Nanobody design against a macroglobulin domain-containing protein

Target, a macroglobulin domain-containing protein from Dethiobacter alkaliphilus: MQQPIKLSANTNQSSYAAMEAVTVTIYARRNGDPAPSEQISLAVFRPTGTRTYRTKVHTDKNGICHTVFHLDARDITGSYSVEARASDGSLALTSFLVI

Starting nanobody, numbered sequentially rather than by an antibody scheme: EVQLQASGGGLVQAGGSLRLSCAASGRTVSTYNVAWFRQAPGKEREFVTAIEGDDDLTSYTDSVKGRFTISRDNAKNTVYLEMNSLKPEDTAVYYCATDGSEGDFPIHLAKFYKYWGQGTQVTVSS

Backbone model:
Amino acid sequence: MQQPIKLSANTNQSSYAAMEAVTVTIYARRNGDPAPSEQISLAVFRPTGTRTYRTKVHTDKNGICHTVFHLDARDITGSYSVEARASDGSLALTSFLVI
Amino acid sequence: EVQLQASGGGLVQAGGSLRLSCAASGRTVSTYNVAWFRQAPGKEREFVTAIEGDDDLTSYTDSVKGRFTISRDNAKNTVYLEMNSLKPEDTAVYYCATDGSEGDFPIHLAKFYKYWGQGTQVTVSS
Repeated sequence: MQQPIKLSANTNQSSYAAMEAVTVTIYARRNGDPAPSEQISLAVFRPTGTRTYRTKVHTDKNGICHTVFHLDARDITGSYSVEARASDGSLALTSFLVI
Repeated sequence: EVQLQASGGGLVQAGGSLRLSCAASGRTVSTYNVAWFRQAPGKEREFVTAIEGDDDLTSYTDSVKGRFTISRDNAKNTVYLEMNSLKPEDTAVYYCATDGSEGDFPIHLAKFYKYWGQGTQVTVSS
């Protein structure tokens, strides 16, 4: 039987100012080994719950993928939520502040 | 407005299975996100799984992935949670919730779900 994908996600900083770039890194493993070529759906939400960014990325041979997006003038201060989802429904969550 | 009724909880031995139901009335929930949350004694309510409206995309926390399956029966306006390979740490009151809007919101954050069912107790003994 195929083991579930285990995801983790983090951002390069815990807090950001307006107009800064945010780098999200996602790690995918299966049964302790890197999970390469996995499609990851990523969404980032403002404190109000509206989505500010979404993308689809694929993990590399080491089970890692990265994406970068820029905050803009409409991105308010507060706690932002990051949701990363693998194709099998496995979910990783993290957050960051905009100050 | 929508009313949700969660049912199907009970006492089961470790390794056993249960199926929870979340029946909706008042309006159709087929286009809304529906999620299951759980709360164990002395702990905060935690996200378990969700099924998204329209495309039926499913998401699961790491602790239940591979053991739990969420599904939707639009004809019955009902969402199900199939729980297999149950463990004592799955013991909790299980709640279903829907966001009451068609907008995109974080599926894992309880504060964006407007309508909540009464809980149903799941107890897993060793």

All structures and binding changes here came from computational prediction, and none was measured.

Mutant 1. L57I+S59G+D104R+I107V came out behind the starting design in the prediction. In CDR3, D104 had formed a salt bridge with target R51, and arginine replaced it with a like charge that only grazed the site. In CDR2, G59 lost serine's packing on target L91, and T58 lost its backbone hydrogen bond to target R85, although binder E52 gained a salt bridge there. I57 and V107 kept their predecessors' contacts, making the other substitutions likelier culprits.

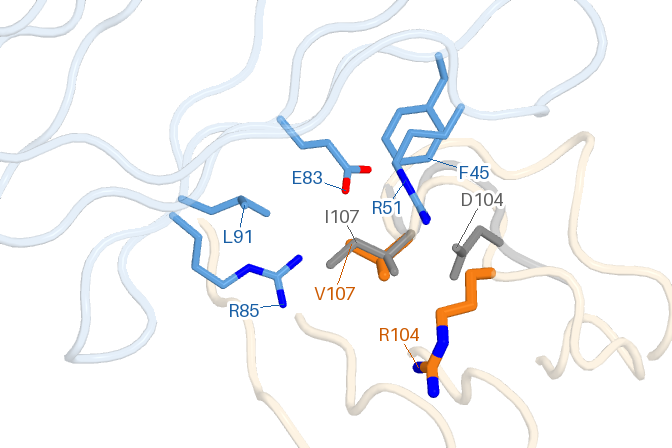
D104R and I107V near target F45, R51, E83, R85 and L91, with old side chains gray, new ones orange and target residues blue. Dashes in these pictures mark polar contacts in a single prediction; some don't hold up in repeat predictions, and the text doesn't count them.

Mutant 2. L57F+P106M+L109A+K111E fell far behind the starting design, with no reliable predicted pose. L57 had packed against target R85 and P106 against target F45 and G49, while L109 and K111 were peripheral. Losing proline's rigid ring may have loosened CDR3, but its effect was not isolated.

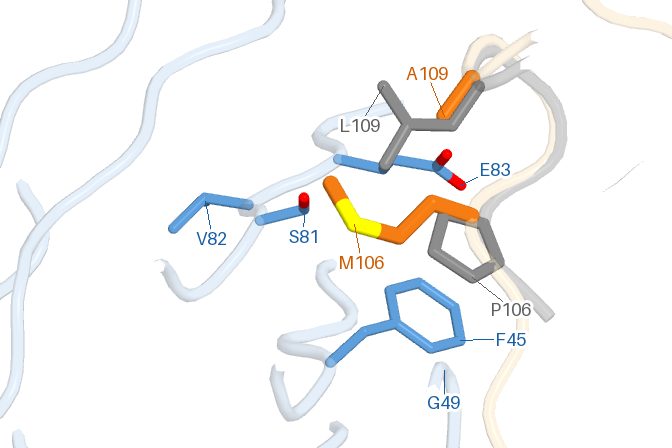
P106M and L109A overlaid on the earlier pose, near target F45, G49, S81 and E83.

Mutant 3. F105R came out ahead in the prediction and became the current lead. Both side chains at this CDR3 position only brushed target F45 and G49. The new contacts lay elsewhere: binder S59 hydrogen-bonded to target R85, and binder I107 packed on target L91. Any benefit was therefore probably indirect.

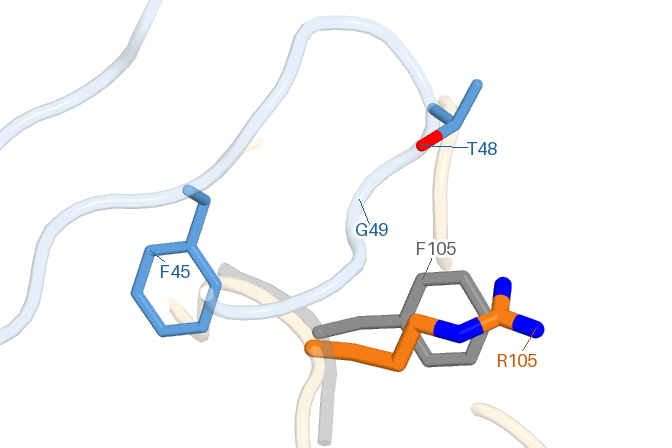
F105R beside target F45, T48 and G49.

Mutant 4. F112L left the design behind the current lead in the prediction. The CDR3 phenylalanine had rested on T48 and G49 in a target loop, whereas leucine scarcely reached G49. A broad, flat ring probably covered this stretch better than a shorter, branched side chain.

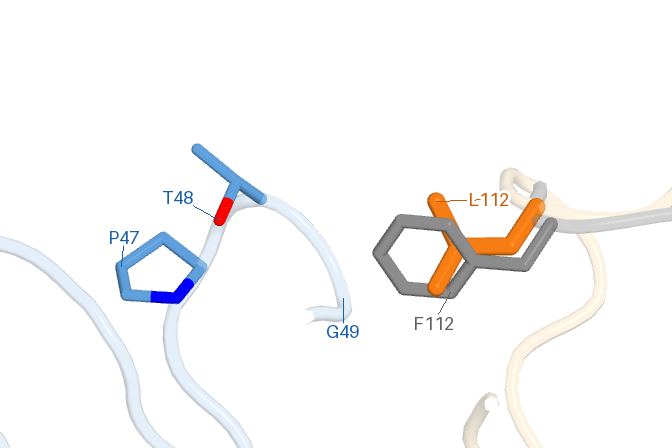
F112L beside target P47, T48 and G49.

Mutant 5. G103K+R105F was predicted to be level with the current lead and was not kept. Neither glycine nor lysine at 103 made steady contact with the target, and position 105 stayed marginal. Binder I107 lost its packing on target L91 with no evident cost.

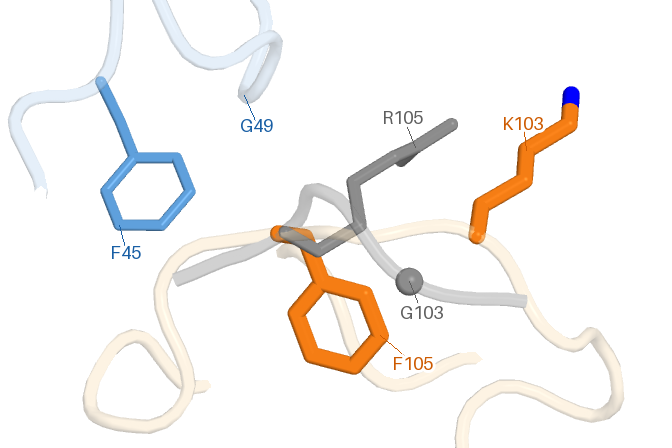
R105F and G103K, shown with target F45 and G49.

Mutant 6. With E52I+L57P+D104H+F112L, the prediction put the design far behind and found no dependable pose. The substitutions removed the acids that paired binder E52 with target R85 and binder D104 with target R51. They also repeated the unfavorable F112L and placed a proline in CDR2, so several losses may have added up.

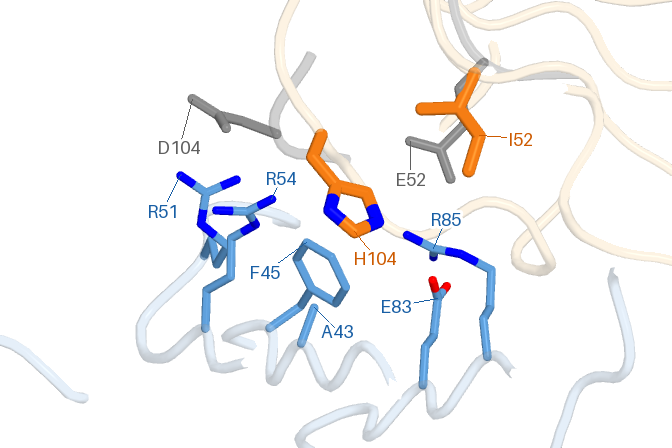
D104H and E52I near target F45, R51, R54, E83 and R85.

Mutant 7. L57Y+P106N+I107D+H108K also landed far behind, without a credible modelled complex. In the current lead, the backbones of I107 and H108 hydrogen-bonded to target E83. The histidine side chain bonded to E83 too, and packed against it and target L93. Rewriting this segment, with an acid next to E83, plausibly broke a central anchor.

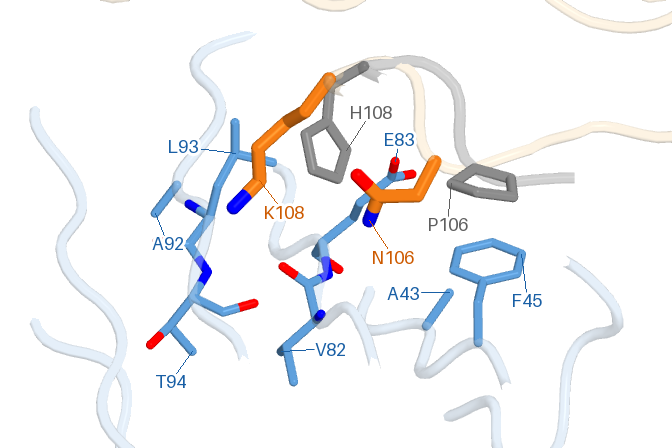
P106N and H108K overlaid on the earlier pose, near target F45, E83 and L93.

Mutant 8. R105M+F112R trailed the current lead by a wide margin in the prediction, and its placement was uncertain. Position 105 had hardly touched the target, so suspicion fell mainly on exchanging the ring that covered target T48 and G49 for a flexible, charged chain.

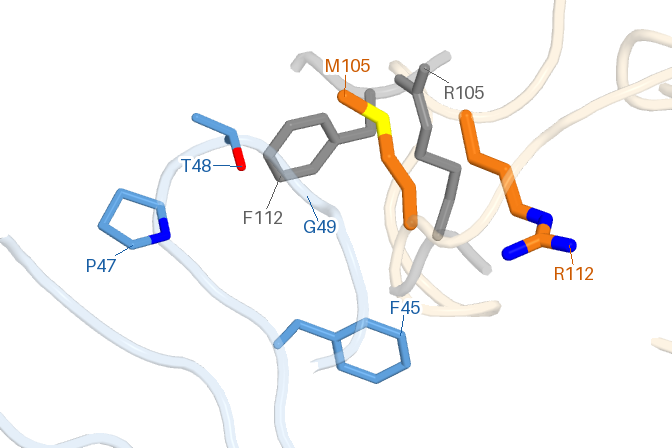
R105M and F112R near target F45, P47, T48 and G49.

Mutant 9. L57I+T58A+D99S+R105F moved ahead in the prediction and became the current lead, with phenylalanine restored at 105. I57 packed on target R85 as leucine had, positions 58 and 105 remained at the fringe, and 99 made no steady contact. The S59 hydrogen bond to target R85 and the I107 packing on target L91 both disappeared. The contacts did not explain the gain.

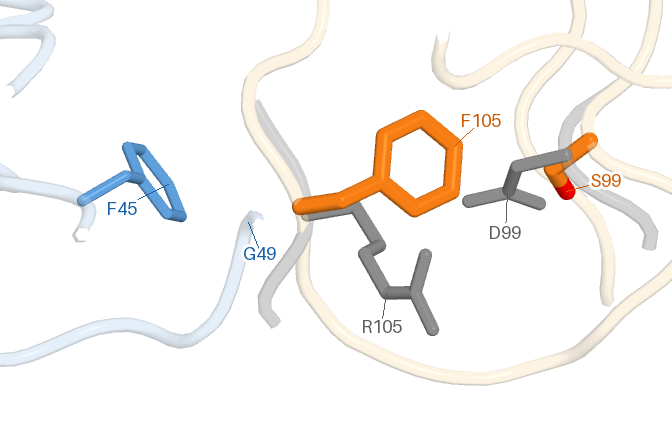
R105F and D99S, shown with target F45 and G49.

Mutant 10. D104E made no appreciable difference to the prediction and was not adopted. Like aspartate, glutamate packed on target F45 and R51 and formed a salt bridge with R51. It also reached target R54, but that extra pairing brought no advantage.

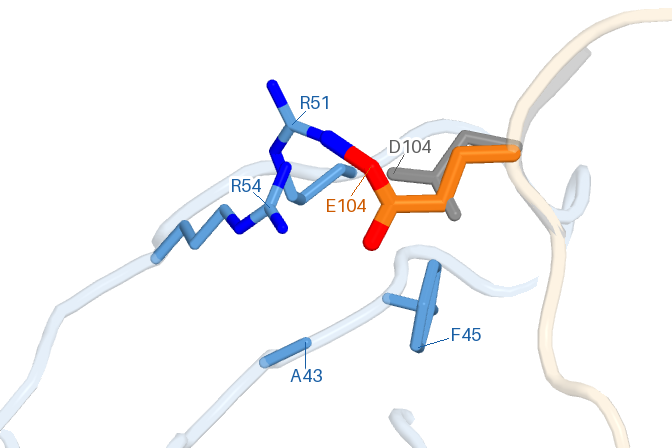
D104E near target F45, R51 and R54.

Mutant 11. I57L+F105T+L109I+F112L came out far behind in the prediction. L112 only skimmed target T48 and G49, where phenylalanine had packed, while the other substituted positions kept similar contacts. Binder S59 and I107 regained their contacts with target R85 and L91, to no avail. F112L probably contributed, given mutant 4, but need not have caused the whole drop.

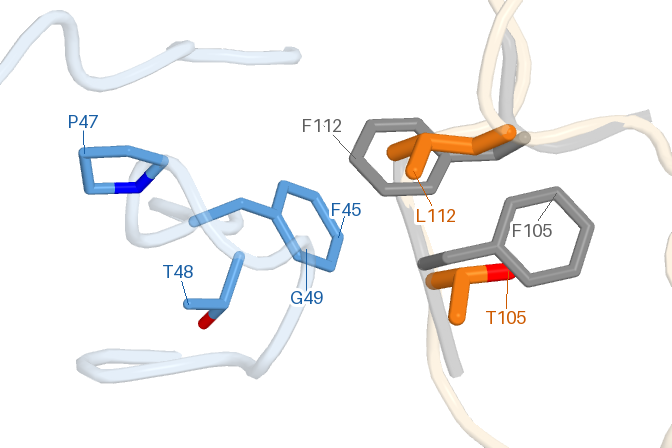
F112L and F105T near target F45, P47, T48 and G49.

Mutant 12. For P106R+I107L+H108R+F112Y, the prediction was far behind the current lead and gave no trustworthy pose. Every substitution altered a CDR3 contact residue. Long, charged arginines seemed poor replacements for the compact rings lying on target F45 and L93, though I107L and F112Y could not be judged separately.

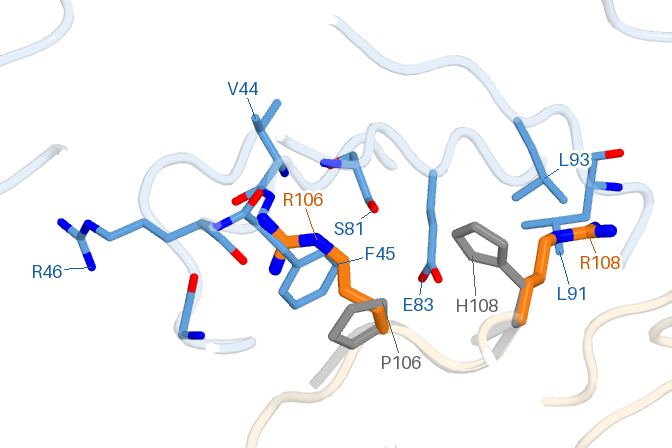
P106R and H108R overlaid on the earlier pose, near target F45, S81, E83 and L93.

Mutant 13. S59R+D104L+F105D+I107F dropped far behind as well, with no convincing predicted complex. Leucine could not keep the salt bridge from D104 to target R51. Larger side chains at 59, which had packed on target L91, and at 107, beside target E83, may also have crowded the interface.

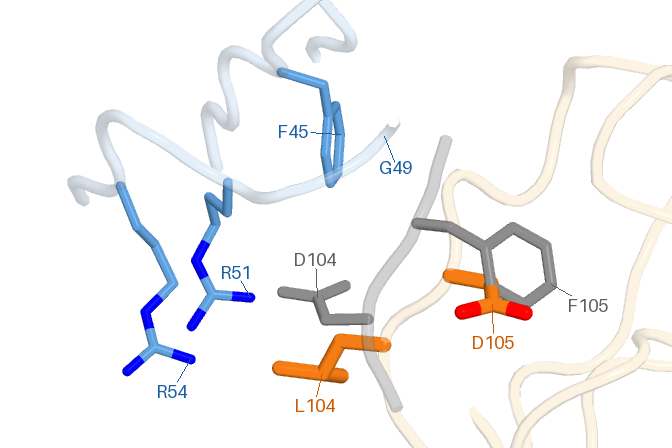
D104L and F105D overlaid on the earlier pose, near target F45, G49, R51 and R54.

Mutant 14. I107E alone put the design far behind in the prediction and left its pose unresolved. Isoleucine had bonded to target E83 through its backbone, which glutamate could in principle also do. The likely problem was a negative side chain so close to that acid, in keeping with mutant 7, which carried I107D.

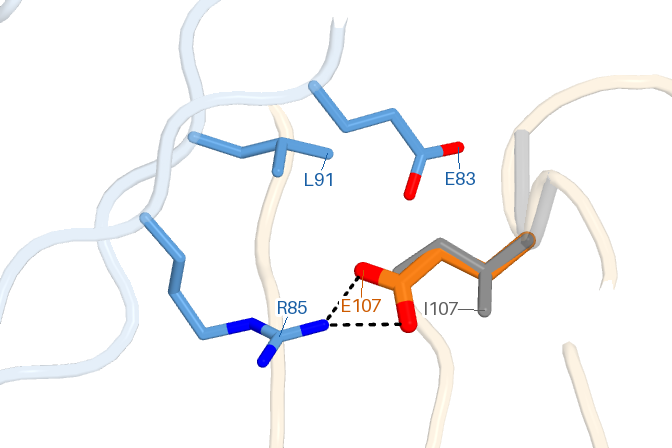
I107E near target E83, R85 and L91.

Mutant 15. S59G+H108F ended far behind the current lead, with no reliable modelled pose. Phenylalanine kept a ring at 108 but could not make histidine's side-chain hydrogen bond to target E83, and glycine removed the side chain that packed on target L91. Mutant 1 had held a pose with S59G, which pointed to H108F without proving it.

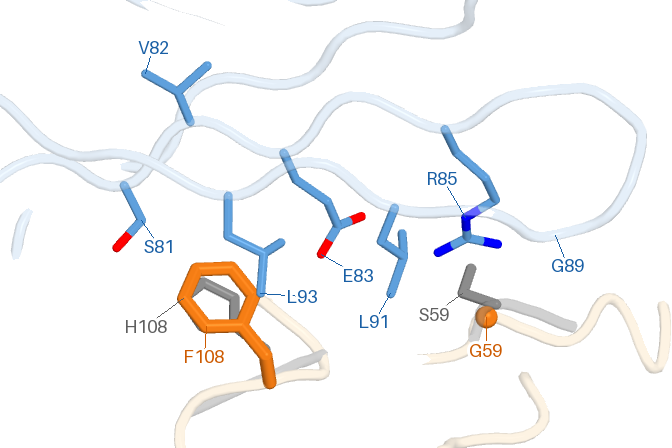
H108F and S59G near target E83, R85, G89, L91 and L93.

Mutant 16. I107M came out behind in the prediction. Methionine kept the backbone hydrogen bond to target E83 and added packing against it, while binder D62 gained a salt bridge with target K6. These additions did not account for the decline; perhaps the stiffer, branched isoleucine supported the loop better.

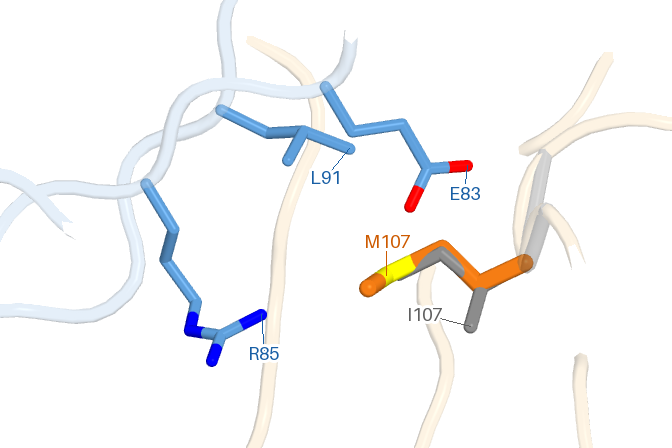
I107M near target E83, R85 and L91.

Mutant 17. A58G+G103K pulled ahead in the prediction and became the current lead. G58 only grazed the target, and K103 made no steady contact. However, CDR2 gripped target R85 more fully, gaining a salt bridge from D55, a backbone hydrogen bond from I57 and a hydrogen bond from S59. Binder D104 lost its packing on target R51 but kept the salt bridge. Glycine may have let CDR2 settle around R85, although a contribution from K103 could not be excluded.

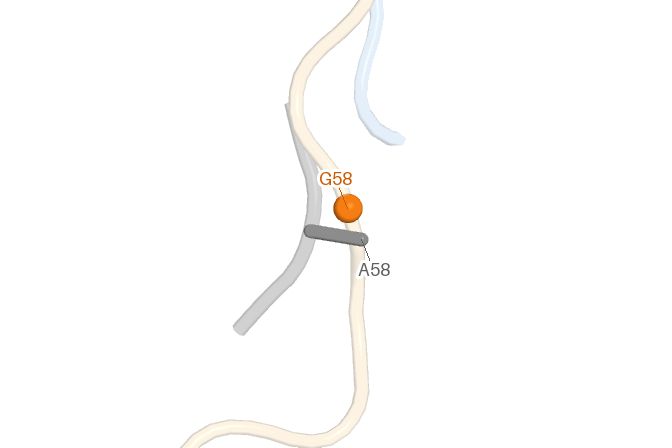
A58G, with no target residue close enough to be drawn.

Mutant 18. E102D+D104E tied, roughly, with the current lead in the prediction and was set aside. Position 102 had no steady target contact with either acid. E104 kept the salt bridge to target R51 and restored packing against it, again suggesting that either acid served at 104.

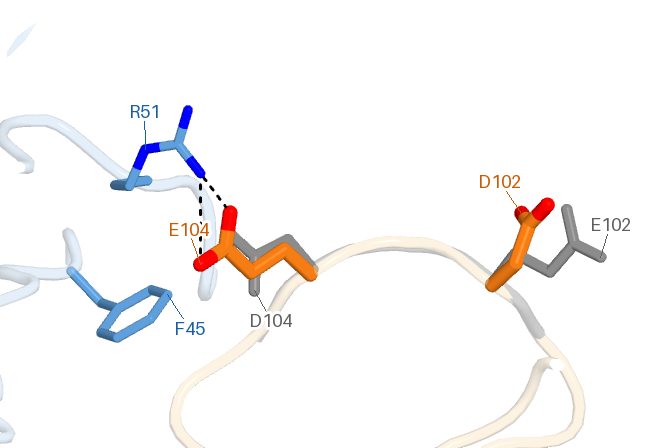
D104E and E102D, shown with target F45 and R51.

Mutant 19. G58R fell behind in the prediction. Arginine, like glycine, only brushed target R85 and G89, yet the bonds to R85 that D55, I57 and S59 had gained in mutant 17 vanished. With K103 still present, this supported the idea that glycine allowed CDR2 a favorable shape.

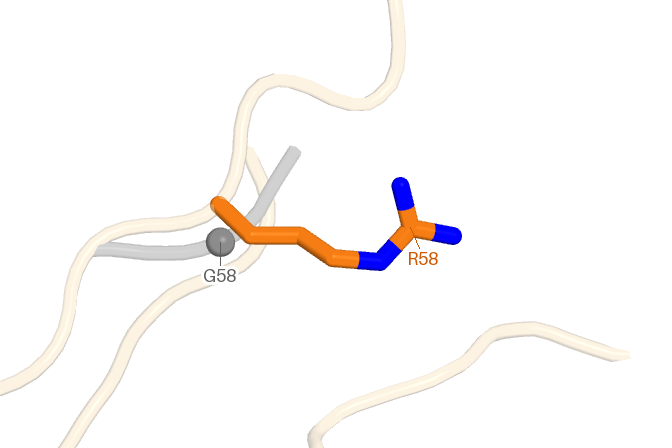
G58R, with no target residue close enough to be drawn.

The best design was mutant 17, which carried L57I+T58G+D99S+G103K relative to the start and came out far ahead of it in the prediction, with a confidently modelled interface.

Final nanobody: EVQLQASGGGLVQAGGSLRLSCAASGRTVSTYNVAWFRQAPGKEREFVTAIEGDDDIGSYTDSVKGRFTISRDNAKNTVYLEMNSLKPEDTAVYYCATSGSEKDFPIHLAKFYKYWGQGTQVTVSS

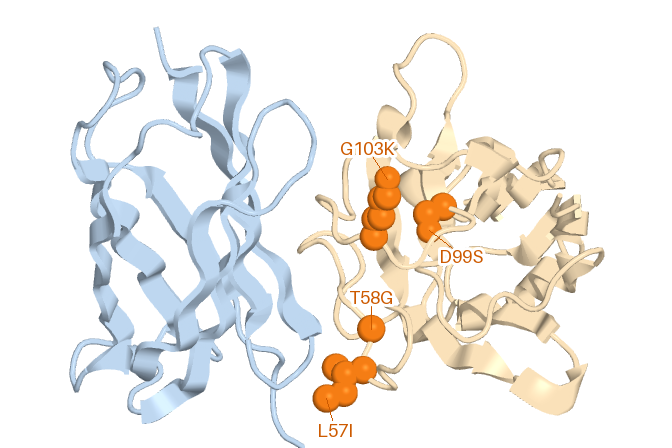
The final complex, with the target pale blue, the binder pale orange and side chains that differ from the start as orange spheres.

The predictions favored a binder that engaged target E83 and R85 together. At E83, that meant backbone hydrogen bonds from I107 and H108, with the histidine side chain also bonding to E83 and packing on target L93. At R85, it meant acidic D55, aliphatic I57 and small, polar S59, apparently helped by glycine at 58. Nearby, the predictions favored keeping an acid at 104 for target R51, proline at 106 against target F45, and phenylalanine at 112 over target T48 and G49.

The framework contacts were never substituted, so their importance remained untested. Binder F47 packed on target L91, Y60 made backbone hydrogen bonds with target G89 and L91, D62 met target K6, and K65 lay against target P4 and D88 through S90.

The clearest things to avoid were glutamate or methionine at 107, leucine at 112 and arginine at 58. Replacing P106 or H108, or removing the acid at 104, was also disfavored in the predictions, though only ever tried alongside other substitutions.